User: The target is a cyclic nucleotide-gated potassium channel from Fundidesulfovibrio, or one domain of it: MDYETTEDLFHDPDVGPKLLEMVDGSTWAKDFSEDDVKRLCRYLRLTRHERGSVVFAEGDPDDSMAIILEGSIEITKKDTSPEHKPKCLVRIGPGRAFGELALIEGPPRSATARALDGVSLLVLSRVNYERLCAKDLKLALKVTTNIARLMSFRLRNTSVKLVEYL

The starting minibinder is: GDRQIAEAILDAIEISQQFREEDEELTLTVEYDKEEGILTIIADLFNIKKKRIDVFMIFIYELEQ

Folding the sequences together gives this model.
């Protein structure tokens, strides 16, 4: 719980225009209208994280979803396997959502999220997701359907381009 | 040898798929430092609609020589 700002995020010039731009090509906001974005903003909170800070740690009971507005997030997971595993670093940039599975399945967090630079997040808490479901069923259905689409894509085979090998 | 490299590439693909979203293409760039026995795989998820990379992954494998 680092920072929270006003609930009029859609009209915040540092938030609304960026969020509208992000909707196009985003799975989490597929088929969102401008009105859908405006209404969703009522359920989001803006948080800011300084470079190097931990947003949430593996094992945390956090069950919120976040959309990256500015900056980049590094995702890491402790290697507890006795087998040789790669050292893996994942960087996720603006327009991307993460933590959506915890929103649906509940805690604990399966990985650690850290701010690589100054990061701004739009957070949908479990409590506010439940409020969305109670007060705005049409929008709640769009959000939930888009999370389901993301899960479906992860079950499918996909083609991979191998650019270079030496 | 070559078997270890192939296995590492498949492992990197499997992990990278967990971050894939609709309209993204996965591209792998593979570099092997034979002297150090270090294999580096860079995986990019390129969003076709936004025409940018939204997820960047680095995998570092230490291979048996």
């Amino acid at each position: 719980m680092d920072y929270e700002t006003t609930e009029d995020l859609f009209h915040d010039p540092d938030v609304g225009p960026k969020l509208l731009e992000m909707v196009d090509g985003s799975t989490w906001a597929k088929d969102f209208s401008e009105d859908d974005v405006k209404r969703l903003c009522r359920y989001l909170r803006l948080t800011r994280h300084e470079r190097g800070s931990v947003v949430f740690a593996e094992g945390d009971p956090d069950d919120s979803m976040a959309i990256i507005l500015e900056g980049s997030i590094e995702i890491t997971k402790k290697d507890t396997s006795p087998e040789h595993k790669p050292k893996c670093l994942v960087r996720i940039g603006p327009g991307r959502a993460f933590g959506e599975l915890a929103l649906i399945e509940g805690p604990p967090r399966s990985a650690t999220a850290r701010a690589l630079d100054g990061v701004s997040l739009l957070v949908l808490s479990r409590v506010n997701y439940e409020r969305l479901c109670a007060k705005d069923l049409k929008l709640a259905l769009k959000v939930t359907t888009n999370i389901a689409r993301l899960m479906s894509f992860r079950l499918r085979n996909t083609s991979v381009k191998l650019v270079e090998y030496l | 040898g070559d078997r270890q490299i192939a296995e590492a590439i498949l492992d990197a693909i499997e992990i990278s798929q967990q971050f894939r979203e609709e309209d993204e293409e996965l591209t792998l760039t593979v570099e092997y430092d034979k002297e150090e026995g270090i294999l580096t795989i860079i995986a990019d998820l390129f969003n076709i609609k936004k025409k940018r990379i939204d997820v960047f992954m680095i995998f570092i494998y230490e291979l048996e020589q």

Where do they meet?

Model: The binder's third strand pairs with the target backbone from K87 to G93. Its first helix and loops lie against target G25 to K30, R96 and the helix around R154. Every structure and outcome here reflects a computer prediction rather than a laboratory measurement.

User: With that design as the template, what does F59W do?

Model: F59, on the third strand, rests against target P86 and C88. The variant is predicted to bind about as tightly, so the template stays. Tryptophan touches only C88, and its extra bulk apparently adds nothing.

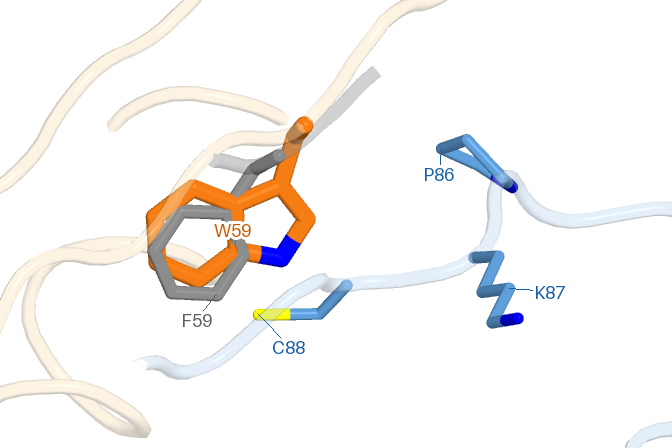
F59W beside target P86, K87 and C88, with the old side chain gray, the new orange and the target blue. Dashes in these pictures mark polar contacts in a single prediction; the text goes by what most predictions agree on, which may be fewer bonds.

User: And I13L+E21D+Y61F?

Model: Helix residue I13 touches target V160, loop residue E21 meets target T27, R96 and L150, and strand residue Y61 touches target P86. Predicted stability is essentially unchanged, and the swaps are dropped. D21 loses L150 but gains a salt bridge to target R154, while F61 leaves P86; gains may offset losses.

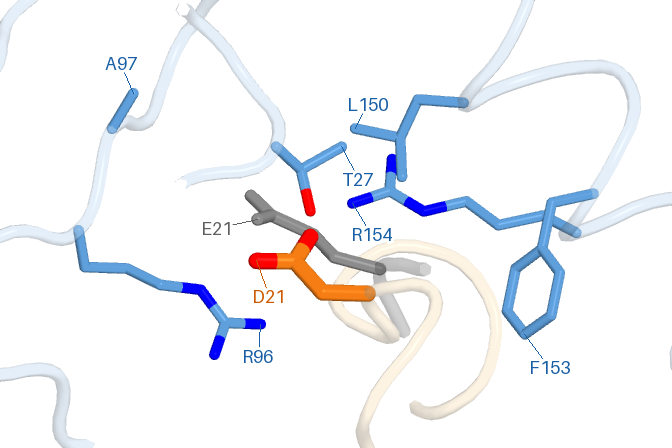
E21D with target T27, R96, L150 and R154.

User: What about E64T?

Model: E64, near the binder's end, grazes target H84. Predicted binding holds level, leaving the template as it is. Threonine also just brushes H84, suggesting a peripheral position.

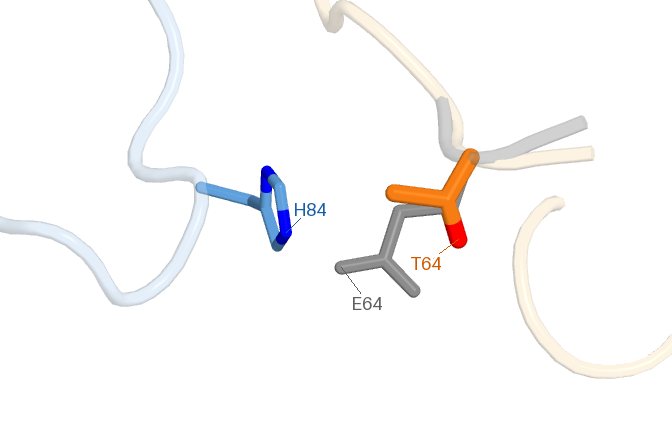
E64T near target H84, with the old binder overlaid on the new pose.

User: How does F19N fare?

Model: F19, in the first helix, lies against target V90, and its backbone hydrogen-bonds to target R96. The swap is predicted to destabilize the complex and is discarded. No reliable arrangement emerges; a small polar amide may suit valine's nonpolar surface poorly.

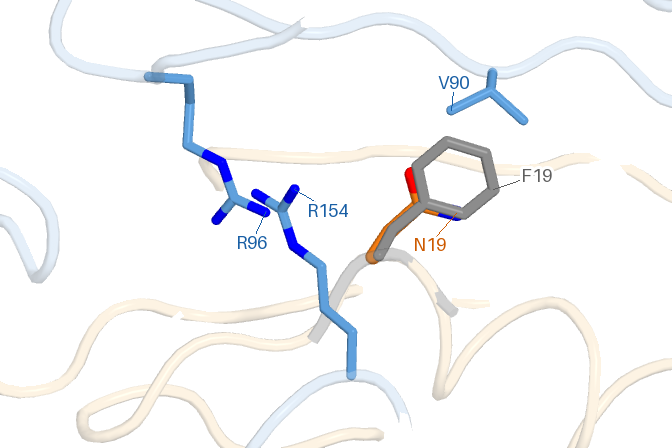
F19N with target V90, R96 and R154.

User: And E21K+E22K?

Model: These loop glutamates form salt bridges with target R96 and K30, respectively. The variant is predicted to bind more weakly, so both stay. Its placement is uncertain, but lysines would plausibly repel those positive partners.

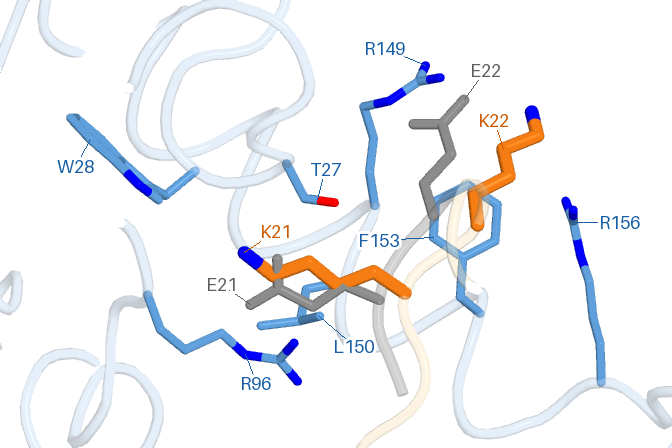
E21K+E22K overlaid on the earlier pose, near target T27, R96 and F153.

User: What happens with F56E?

Model: F56 pairs backbone to backbone with target R91. This swap is predicted to stabilize the complex greatly, and the variant becomes the template. The pairing persists, and binder F19 and R20 gain hydrogen bonds to target R154 and S159, respectively. Glutamate probably complements the positive charge of R91.

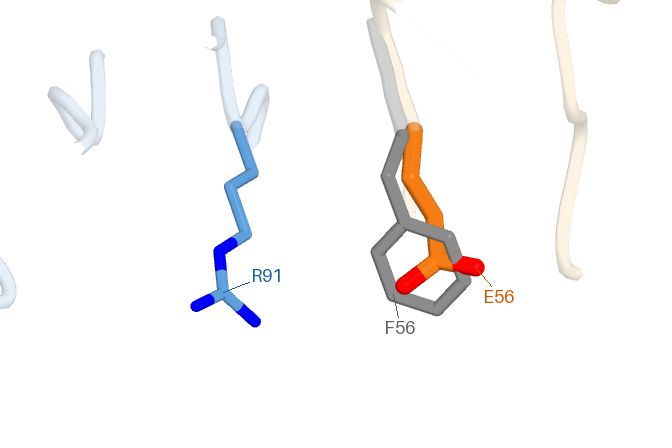
F56E beside target R91.

User: What about R20Y+T29M+E31V?

Model: Loop residue R20 touches target F153 and hydrogen-bonds to target R154, T158 and S159. On the first strand, T29 touches target Y165, which E31 grazes. The variant is predicted to bind more weakly and is set aside. Y20 contacts F153 and T158 without those hydrogen bonds, a possible cost, though M29 and V31 also change partners.

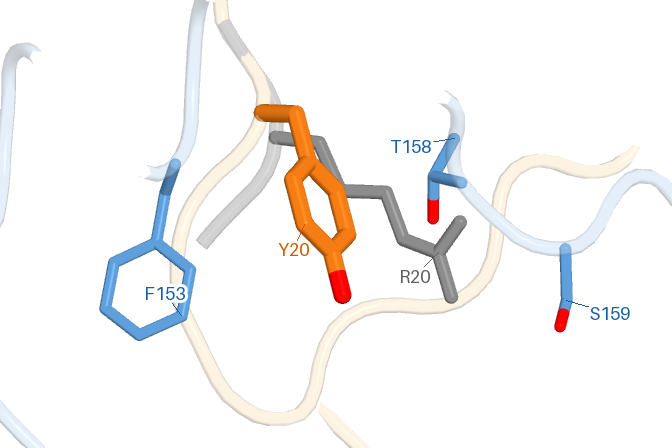
R20Y with target F153, T158 and S159.

User: And V55A+I60T?

Model: On the third strand, V55 brushes target V90 to I92 and R96, while I60 pairs with target K87. Together the swaps are predicted to destabilize the complex, so the template stands. A55 touches I92 and T60 keeps the pairing, but binder F19 and R20 lose backbone bonds to target R154, which may contribute.

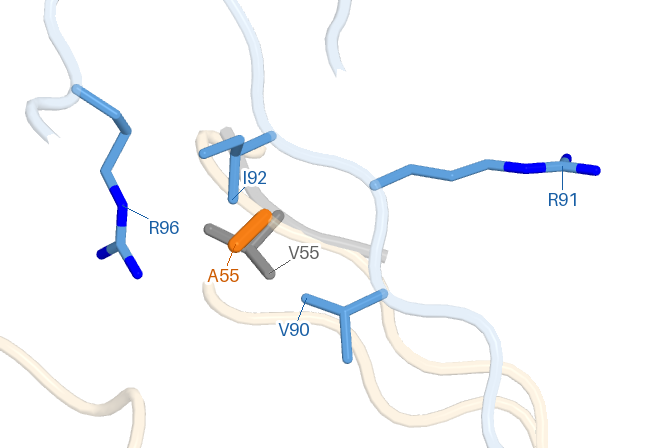
V55A with target V90, R91, I92 and R96.

User: How about E21D+V55A+E56V?

Model: E21 touches target T27 and L150 and bridges to target R96 and R154; V55 and E56 lie by target R91. This variant is predicted to bind far more weakly and is dropped. D21 loses L150, and V56 keeps its pairing without the charge. Either could matter, as could the smaller A55.

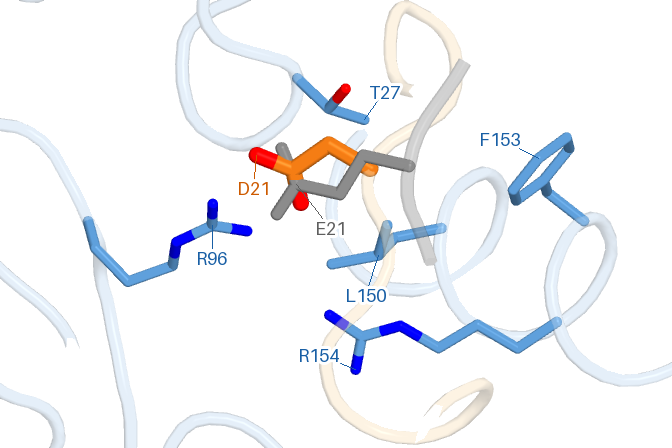
E21D among target T27, R96, L150 and R154.

User: What does R20M+E21D do?

Model: R20 hydrogen-bonds to target R154, T158 and S159, while E21 reaches target L150. The pair is predicted to destabilize the complex severely and is not kept. M20 retains only the backbone bond to R154, and the shorter D21 keeps its salt bridges but misses L150, probably loosening the loop.

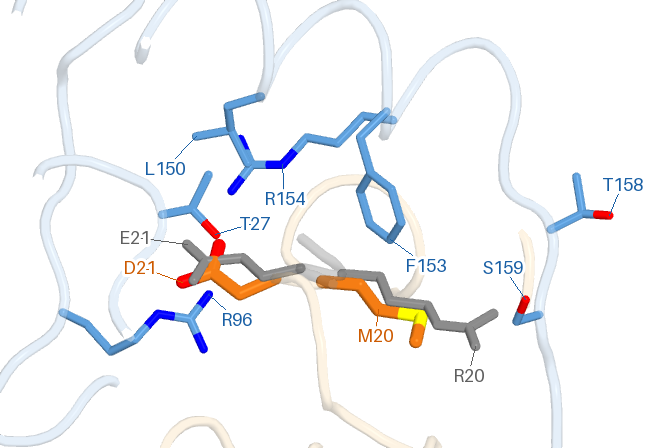
R20M+E21D with target R96, L150, R154 and T158.

User: And R20V+E21D?

Model: The same loop contacts are involved. The variant is predicted to bind much more weakly, leaving the template unchanged. Without a dependable structure, contacts cannot explain why.

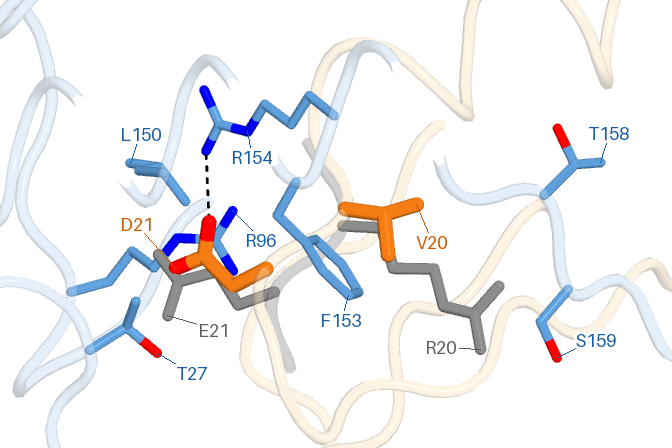
R20V+E21D with target R96, L150, R154 and T158.

User: What about I60T alone?

Model: I60 meets target K87 through its backbone. The swap is predicted to stabilize the complex and joins the template. The pairing holds while the binder shifts: its N47 hydrogen-bonds to target G25, and its K49 forms a salt bridge with target D24. Threonine suits strands, though why it prompts this shift is unclear. The result implicates V55A in the earlier V55A+I60T setback.

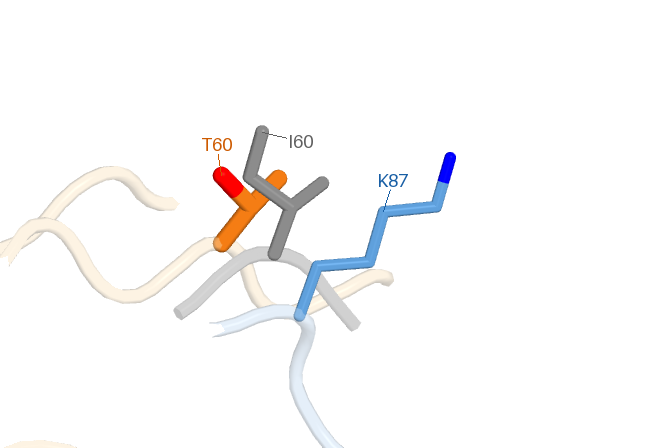
I60T beside target K87.

User: How does K50Y fare?

Model: Loop residue K50 touches target G25 and hydrogen-bonds to target S26. With tyrosine, the design is predicted to bind far more weakly, so lysine stays. Y50 contacts target D24 and G25, but the binder moves and its N47 and K49 lose their contacts there. The ring may crowd this loop.

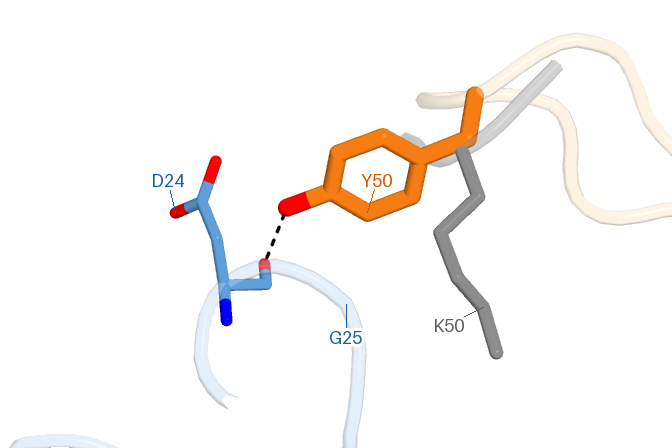
K50Y near target D24 and G25, with the old binder overlaid on the new pose.

User: And I58T?

Model: I58 pairs with the backbone of target L89. Threonine is predicted to destabilize the complex greatly and is rejected. The pairing survives, but the binder shifts and loses contacts with target D24 and G25. Isoleucine's nonpolar bulk may help position the strand.

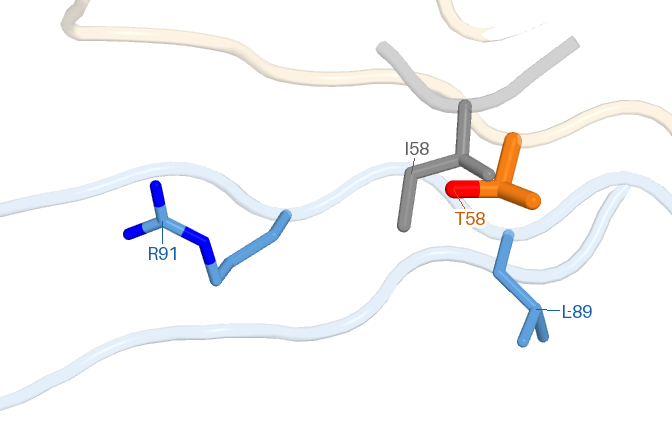
I58T with target L89 and R91.

User: What happens with E56M?

Model: In this template, E56 has both backbone pairing and a salt bridge with target R91. The variant is predicted to bind much more weakly and is discarded. Methionine preserves only the pairing, supporting the idea that charge matters here.

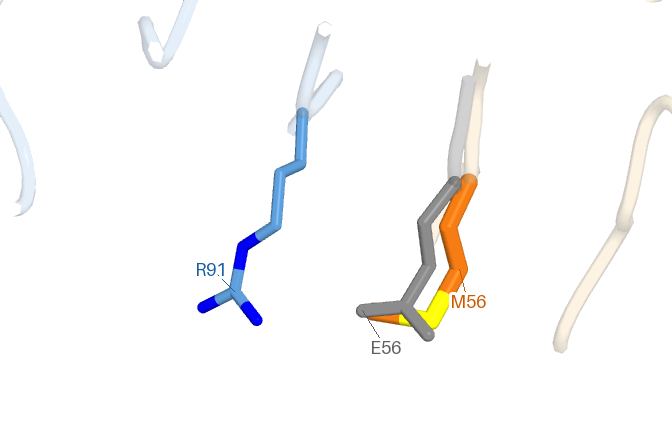
E56M beside target R91.

User: What about N47E?

Model: N47, on the second strand, hydrogen-bonds to the backbone of target G25. The swap is predicted to destabilize the complex sharply, so asparagine remains. E47 finds no lasting partner, and binder K49 and K50 lose contacts too. Unlike asparagine, glutamate's side chain cannot donate a hydrogen bond, a plausible cause.

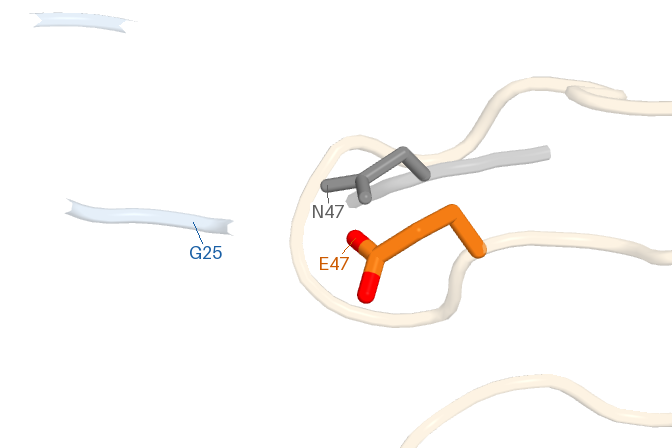
N47E beside target G25.

User: And R20Q+K50R?

Model: R20 now only grazes target F153, while K50 meets target G25 and S26. This variant is predicted to bind more tightly and becomes the template. R50 keeps the S26 bond, hydrogen-bonds to the backbone of target M22, D24 and G25, and touches target G95. Q20 makes only glancing contact. Arginine's spread of hydrogen-bond donors probably suits that loop, though neither swap is tested alone.

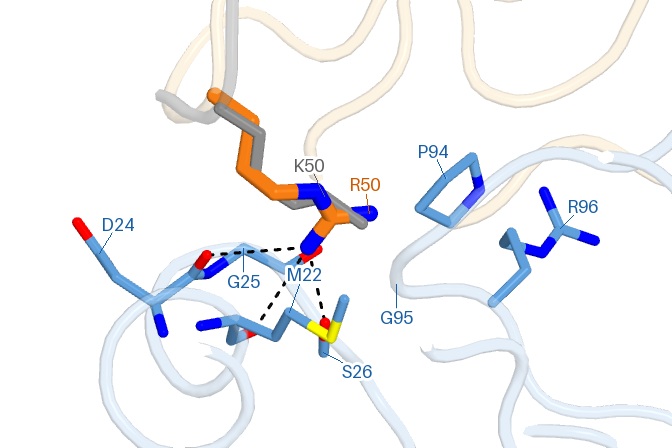
K50R with target M22, D24, G25, S26 and G95.

User: How about R3E+F19L+M57L?

Model: R3, in the first helix, has no persistent target partner; F19 and strand residue M57 both touch target V90. The combination is predicted to stabilize the complex and is kept. E3 remains unengaged, L19 loses V90 but keeps its backbone bond to target R96, and L57 touches target C88 and V90. The leucines may fit better together, but individual contributions are unresolved.

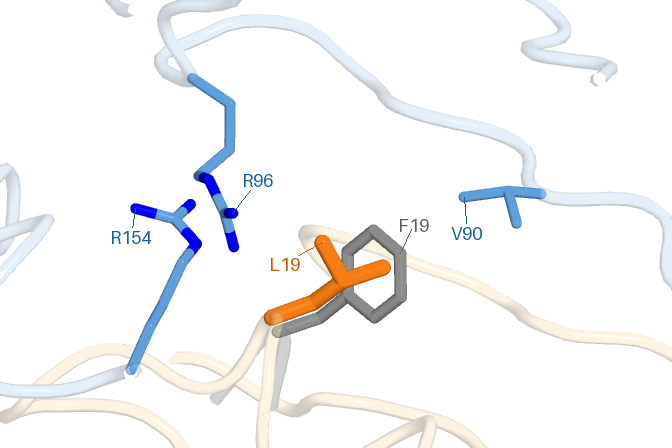
F19L with target V90, R96 and R154.

User: Which design comes out best, and what does this target want?

Model: The best carries R3E+F19L+R20Q+K50R+F56E+M57L+I60T and is predicted to bind far more tightly than the start: GDEQIAEAILDAIEISQQLQEEDEELTLTVEYDKEEGILTIIADLFNIKRKRIDVELIFTYELEQ

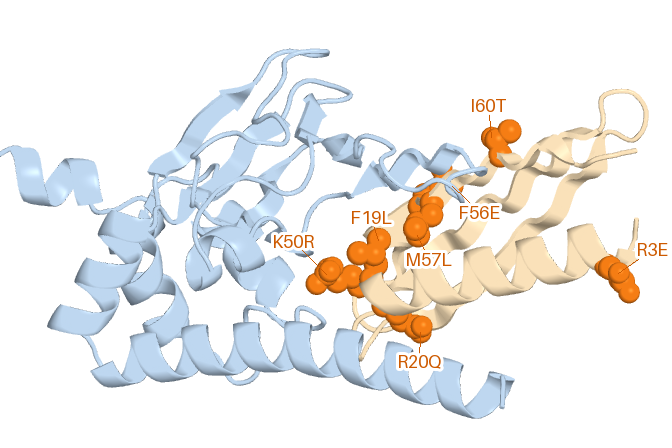
The final complex, with the target pale blue, the binder pale orange and changed side chains as orange spheres.

The predictions favor a binder strand paired along target K87 to G93, with valine at 55, glutamate at 56 beside target R91, nonpolar side chains at 57 and 58, and threonine at 60. Against target M22 to S26, they favor the hydrogen-bond donors and positive charges of binder N47, K49 and R50. Binder E21 and E22 supply acids for target R96 and K30, and position 19 appears to suit a hydrophobic residue.

They disfavor reversing both loop charges, a neutral residue at 56, asparagine at 19, glutamate at 47, tyrosine at 50 and threonine at 58. Shortening binder E21 or V55 also looks risky, although that evidence comes only from combined swaps.